User: The target is FAD assembly factor SdhE from Alphaproteobacteria.

Target sequence: MEAGMSDELETIRRKLRFRSLRRGTKESDLVIGGFADLHLQDLSKEQLRQFEELLDENDQDVLSWVINMTPPPDRFDCGVLEMMRDFKKNL

Starting minibinder: SIRDRVYEILEKKRRGFDVKEEFYDYLRSLGVSEKEAKEFVDLLKYVKVDEPEAISSAAALLAREIREILANQ

Predicted structure:
Amino acid sequence: MEAGMSDELETIRRKLRFRSLRRGTKESDLVIGGFADLHLQDLSKEQLRQFEELLDENDQDVLSWVINMTPPPDRFDCGVLEMMRDFKKNL
Amino acid sequence: SIRDRVYEILEKKRRGFDVKEEFYDYLRSLGVSEKEAKEFVDLLKYVKVDEPEAISSAAALLAREIREILANQ
Repeated sequence: MEAGMSDELETIRRKLRFRSLRRGTKESDLVIGGFADLHLQDLSKEQLRQFEELLDENDQDVLSWVINMTPPPDRFDCGVLEMMRDFKKNL
Repeated sequence: SIRDRVYEILEKKRRGFDVKEEFYDYLRSLGVSEKEAKEFVDLLKYVKVDEPEAISSAAALLAREIREILANQ
């Protein structure tokens, strides 16, 4: 990766890492925060955007989609949500 | 250590103190650039410090971030 382009991507990753650090409940901390701690450095630019959009949503809604309790909106039927589902299964 | 100092600053944040200037000055004392220190401090608005156990994990992660910034300068 070229330094200039990767610096911008790392800035986005740092922002999302801070946003994920404490979500406010034990469940959201484990799932959302744990996912970010493990995978955020490996997400592509598009996956980072998908994750950012998920972080804008209510955490209980996100958790309900991750455990397949309720279906997600079409815009969140995405690869990052599936990665979070796999992360949750392996906890 | 960096972690211990960050823990102290986050504890002040939990108690309701505005820690932005103190955190910025600390980062600058470590050699973090003006630009990165301002960006780091602005991101503290996303860090919740409502419980003591949250502060310990946040301090560890933020200390790791600071070390990475310093390593890349």

Expert: All structures and binding outcomes here are computed predictions, not experimental measurements.

User: Is binder serine 57 to glutamine beneficial, detrimental or neutral?

Expert: Neutral, as predicted binding hardly changes. Ser57 has no steady target contact, and Gln57 only grazes target Leu21. Binder Glu36 gains a salt bridge to target Arg14, but the start remains the working design.

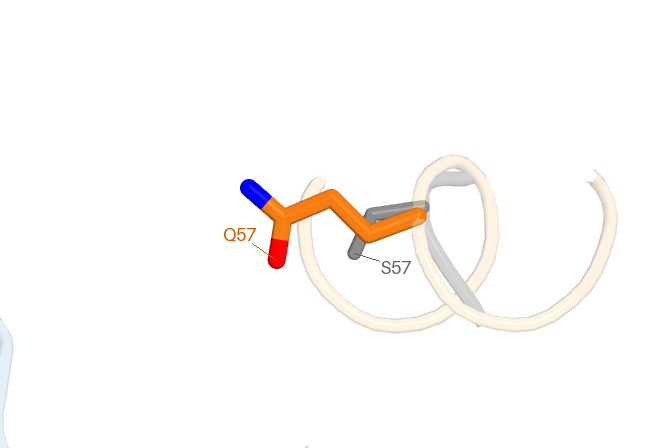
Serine 57 to glutamine, old side chain gray and new orange, with no target residue (otherwise blue) near enough to draw. The close-ups each come from a single predicted structure, whose polar contacts are dashed; the text follows the consensus of the predictions, so the two can differ.

User: After phenylalanine 40 to histidine and glutamate 65 to alanine, does binding go down?

Expert: Yes, predicted binding drops, and the mutant has no reliable pose. Phe40 has no steady contact to lose, whereas Glu65 lies against target Arg17 and Phe18 and pairs with the arginine. Losing that charge may matter, though neither substitution is isolated.

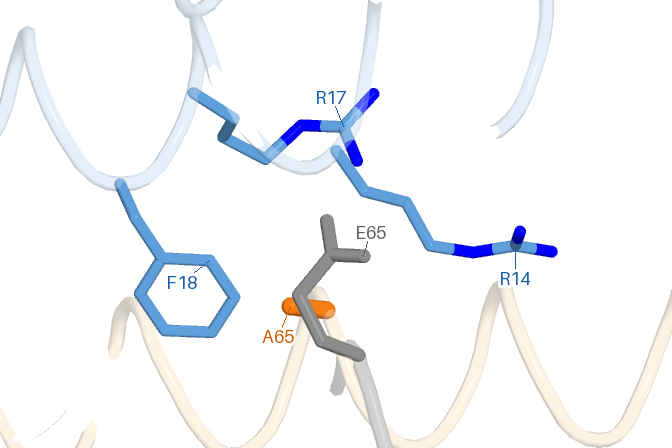
Glutamate 65 to alanine, with target Arg14, Arg17 and Phe18.

User: Good or bad for binding: leucine 43 to methionine with leucine 62 to arginine?

Expert: Very bad, in the prediction. Leu43 rests on target Arg14, Lys15 and Phe18, and Leu62 on Phe18. The mutant cannot be placed confidently; arginine plausibly suits an aromatic patch ringed by positive charges poorly.

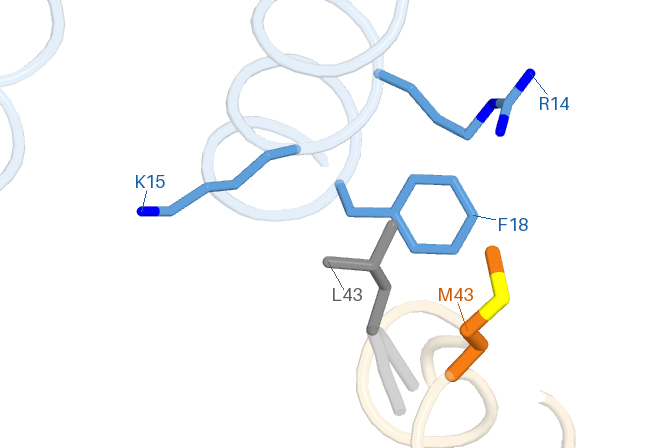
Leucine 43 to methionine, overlaid on the earlier pose, with target Arg14, Lys15 and Phe18.

User: Is leucine 43 to lysine with lysine 48 to aspartate expected to enhance or reduce affinity?

Expert: It is expected to reduce it greatly, leaving the pose uncertain. Lys43 would put positive charge where leucine meets target Arg14 and Lys15, while Asp48 lacks the long chain that lysine lays against target Arg22. Either could hurt.

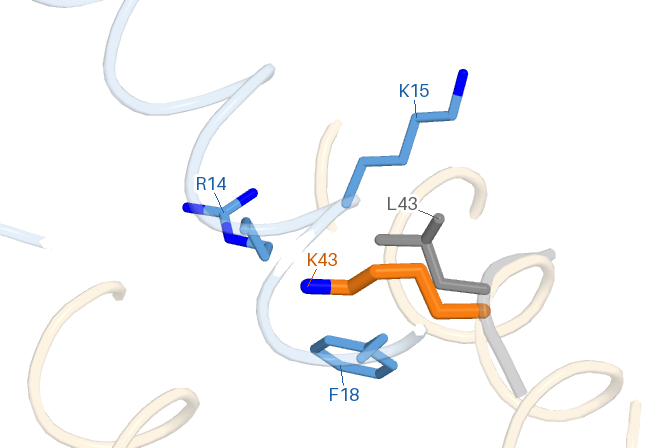
Leucine 43 to lysine, overlaid on the earlier pose, with target Arg14, Lys15 and Phe18.

User: Does glutamate 65 to aspartate reduce affinity?

Expert: No, it raises predicted affinity, and this mutant becomes the working design. The shorter acid leaves target Arg17 and Phe18 to lie against Arg14 in a salt bridge. Binder Glu39 gains packing and a hydrogen bond with target Thr11. These gains apparently outweigh the contacts that binder Leu43, Leu61 and Arg64 lose with target Phe18, Leu21 and Asp37, respectively.

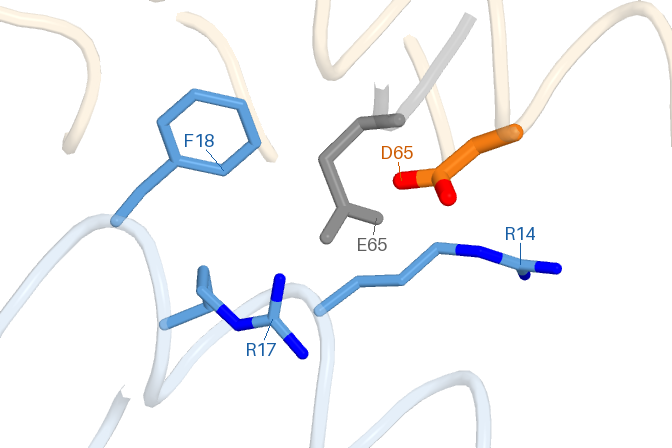
Glutamate 65 to aspartate, with target Arg14, Arg17 and Phe18.

User: Which label fits leucine 43 to alanine with arginine 64 to leucine?

Expert: Strongly detrimental to predicted binding, with no dependable pose. Removing Arg64 should ease repulsion from target Arg17, so the likelier cost is alanine being too small to replace leucine against target Arg14 and Lys15.

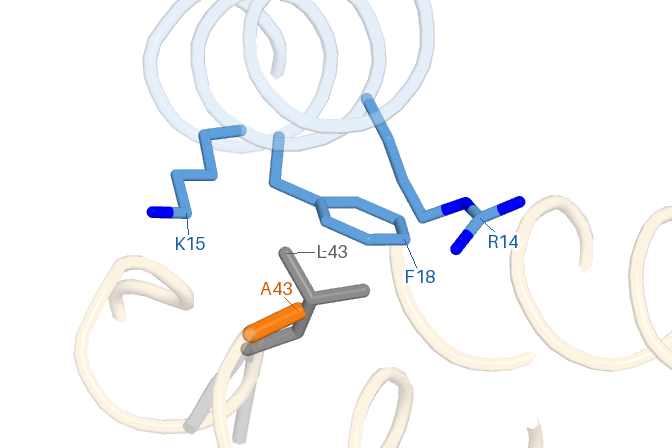
Leucine 43 to alanine, with target Arg14, Lys15 and Phe18.

User: After aspartate 50 to threonine, does binding fall?

Expert: Yes, modelled binding falls sharply. Asp50, in a binder loop, forms a salt bridge with target Arg22. Uncharged threonine cannot, which may explain why the mutant finds no convincing pose.

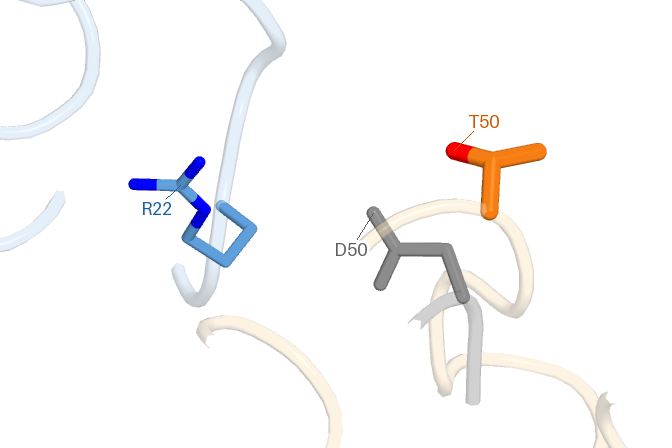
Aspartate 50 to threonine, with target Arg22.

User: Is lysine 48 to alanine good or bad?

Expert: Bad for predicted binding. The loop's Lys48 lies along target Arg22, which alanine scarcely reaches. Binder Leu43 regains target Phe18, seemingly too little compensation.

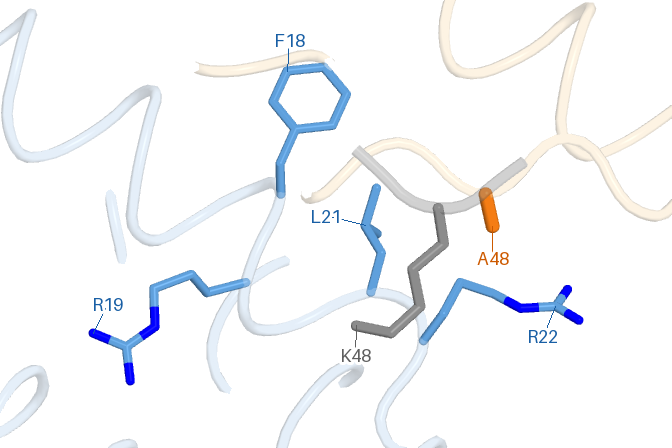
Lysine 48 to alanine, with target Phe18, Arg19, Leu21 and Arg22.

User: Should lysine 48 to aspartate with aspartate 65 to glutamate enhance or reduce affinity?

Expert: A large reduction is expected. Asp48 still touches target Arg22, and Glu65 bridges to target Arg14 and Arg17, shifting its packing to the latter. Binder Glu39 trades target Thr11 for Arg14. These contacts do not readily explain so large a drop.

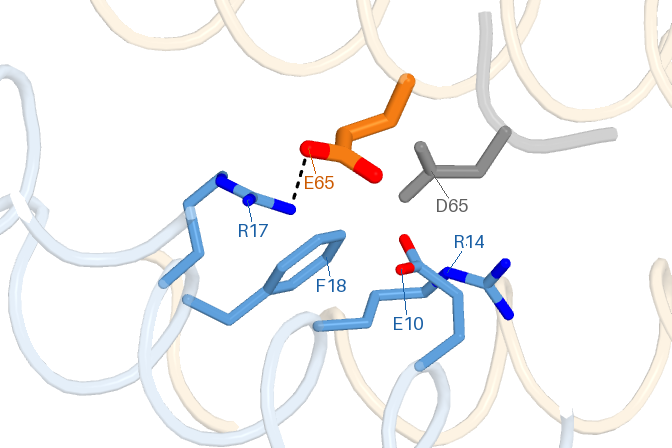
Aspartate 65 to glutamate, with target Glu10, Arg14, Arg17 and Phe18.

User: Does leucine 62 to lysine with aspartate 65 to isoleucine reduce affinity?

Expert: Yes, computed affinity drops steeply, and no trustworthy pose emerges. Lysine puts charge where leucine meets target Phe18, and isoleucine cannot keep the salt bridge to target Arg14. Both are plausible mismatches.

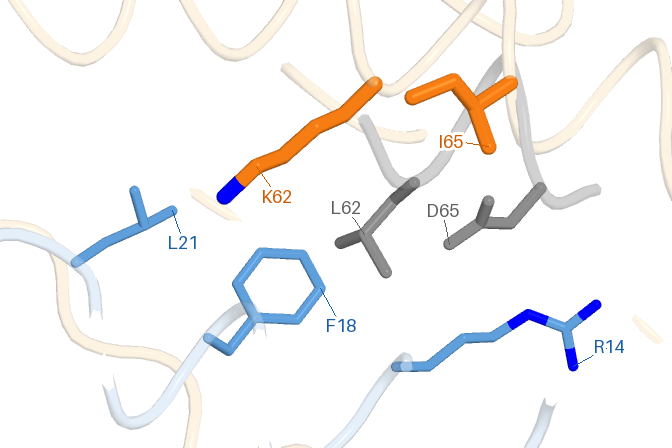
Leucine 62 to lysine and aspartate 65 to isoleucine, overlaid on the earlier pose, with target Arg14, Phe18 and Leu21.

User: How would you label glutamate 36 to lysine with serine 57 to glutamine?

Expert: Beneficial in the prediction, so both enter the working design. Neither old residue has a steady contact. Lys36, on helix 3, forms a salt bridge with target Asp7 despite lying near target Arg14, which binder Phe40 stops touching. Gln57 just brushes target Leu21 and Arg22. Since glutamine alone is neutral in the starting design, the new bridge is the likelier contributor.

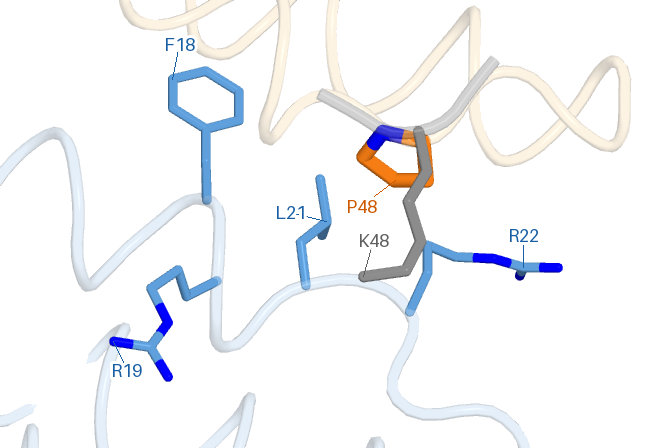
Lysine 48 to proline, with target Phe18, Arg19, Leu21 and Arg22.

User: Stepping back to the working design just before Lys36 and Gln57, does binding go down after phenylalanine 40 to leucine and lysine 48 to proline?

Expert: Yes, predicted binding declines, and neither is kept. Leu40 loses phenylalanine's contact with target Arg14, while Pro48 keeps target Arg22 and adds Leu21. Binder Glu39 also stops packing against target Thr11. Lost packing or a stiffened loop could be responsible.

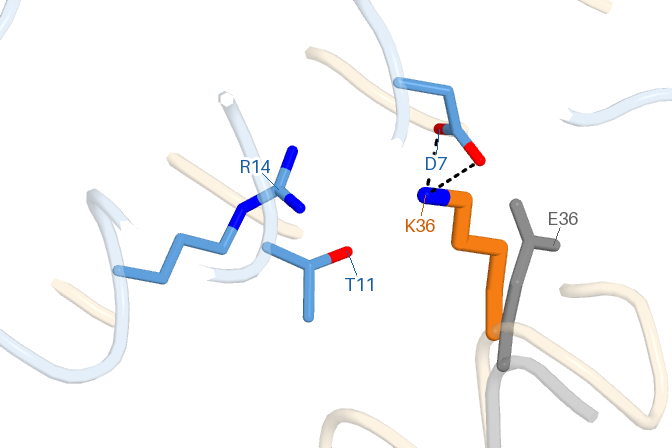
Glutamate 36 to lysine, with target Asp7, Thr11 and Arg14.

User: With Lys36 and Gln57 in place, is leucine 61 to phenylalanine with aspartate 65 to lysine good or bad?

Expert: Very bad for modelled binding, with the pose unresolved. Leu61 sits against target Phe18, where a ring might crowd, and Lys65 would probably repel target Arg14, the aspartate's partner.

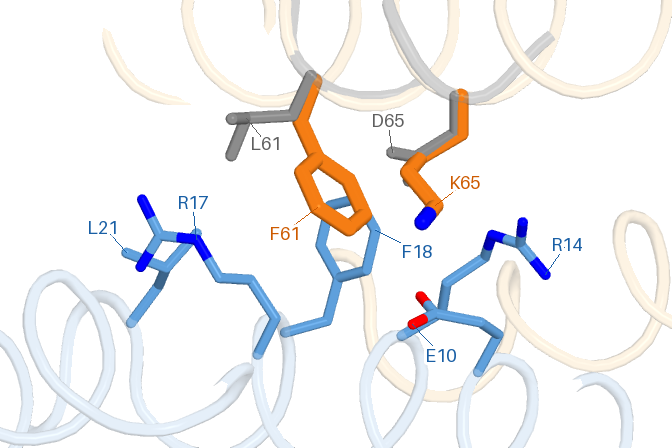
Leucine 61 to phenylalanine and aspartate 65 to lysine, overlaid on the earlier pose, with target Arg14, Arg17 and Phe18.

User: Is glutamate 39 to aspartate with leucine 62 to methionine enhancing or reducing?

Expert: It is expected to be enhancing, and both join the working design. Asp39 gives up the hydrogen bond to target Thr11 but no longer sits close to negatively charged target Asp7. Met62 keeps leucine's contact with target Phe18, and binder Glu68 gains a salt bridge to target Arg14.

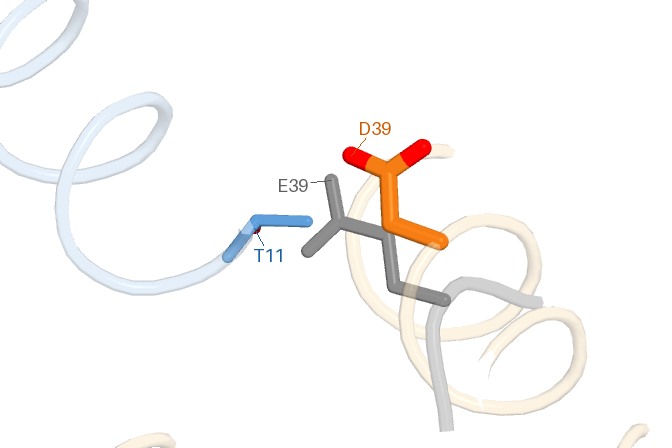
Glutamate 39 to aspartate, with target Thr11.

User: Does aspartate 39 to glutamate alone reduce affinity?

Expert: Yes, it lowers predicted affinity. Where aspartate only skims target Thr11, glutamate restores the hydrogen bond but approaches target Asp7 again. This isolates a benefit of Asp39, perhaps from less repulsion.

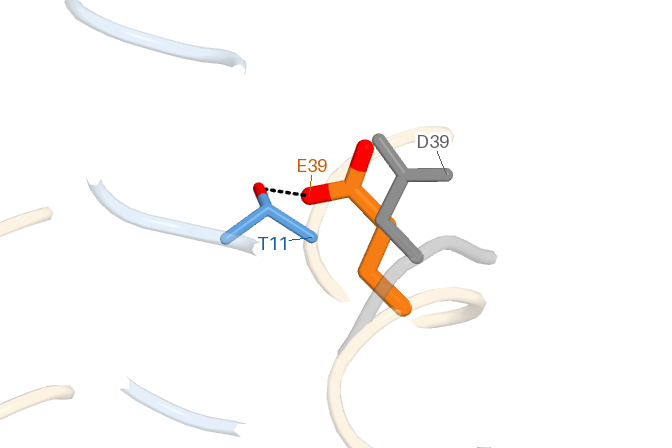
Aspartate 39 to glutamate, with target Thr11.

User: Beneficial, detrimental or neutral: aspartate 39 to glutamate with aspartate 65 to glutamate?

Expert: Strongly detrimental, by prediction. Glu39 again hydrogen-bonds to target Thr11, and Glu65 keeps aspartate's bridges to target Arg14 and Arg17. However, binder Glu68 loses its bridge to Arg14, and binder Lys48 its hydrogen bond to the backbone of target Leu21. The longer acids may shift how the binder sits.

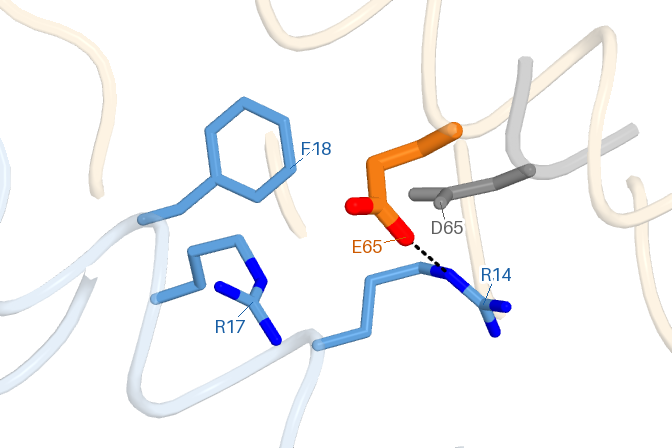
Aspartate 65 to glutamate, with target Arg14, Arg17 and Phe18.

User: Which design ranks highest, and what does this target want?

Expert: The working design with Lys36, Asp39, Gln57, Met62 and Asp65 ranks far above the start and has a confidently predicted interface.

Its sequence: SIRDRVYEILEKKRRGFDVKEEFYDYLRSLGVSEKKAKDFVDLLKYVKVDEPEAISQAAALMARDIREILANQ

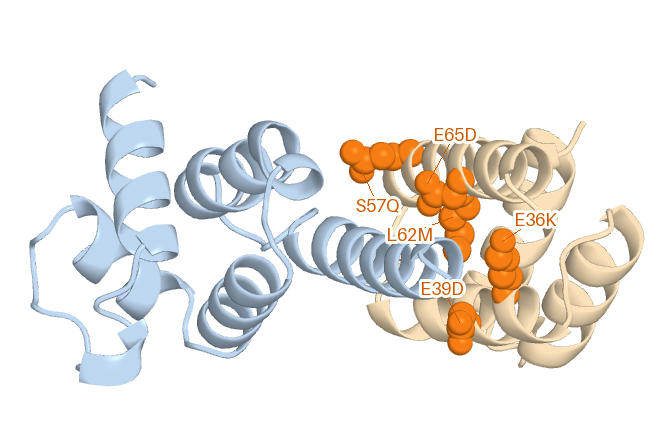
The final complex, target pale blue and binder pale orange, with side chains that differ from the start as orange spheres.

The predictions favor acids facing the target's arginines: binder Asp65, rather than glutamate, at Arg14 and Arg17, and an acidic loop with Asp50 and Glu51 near Arg22. They favor hydrophobic packing, with binder Val47, Leu61 and Met62 around target Phe18 and binder Leu43 against target Arg14 and Lys15. Binder Lys48 suits target Leu21 and Arg22, while binder Lys36 and the short Asp39 suit the area around target Asp7.

They disfavor losing the charge at binder position 50, lengthening the acids at 39 or 65, and replacing Lys48. Judging only from paired substitutions, they also disfavor positive charge at 43, 62 or 65 and a small side chain at 43.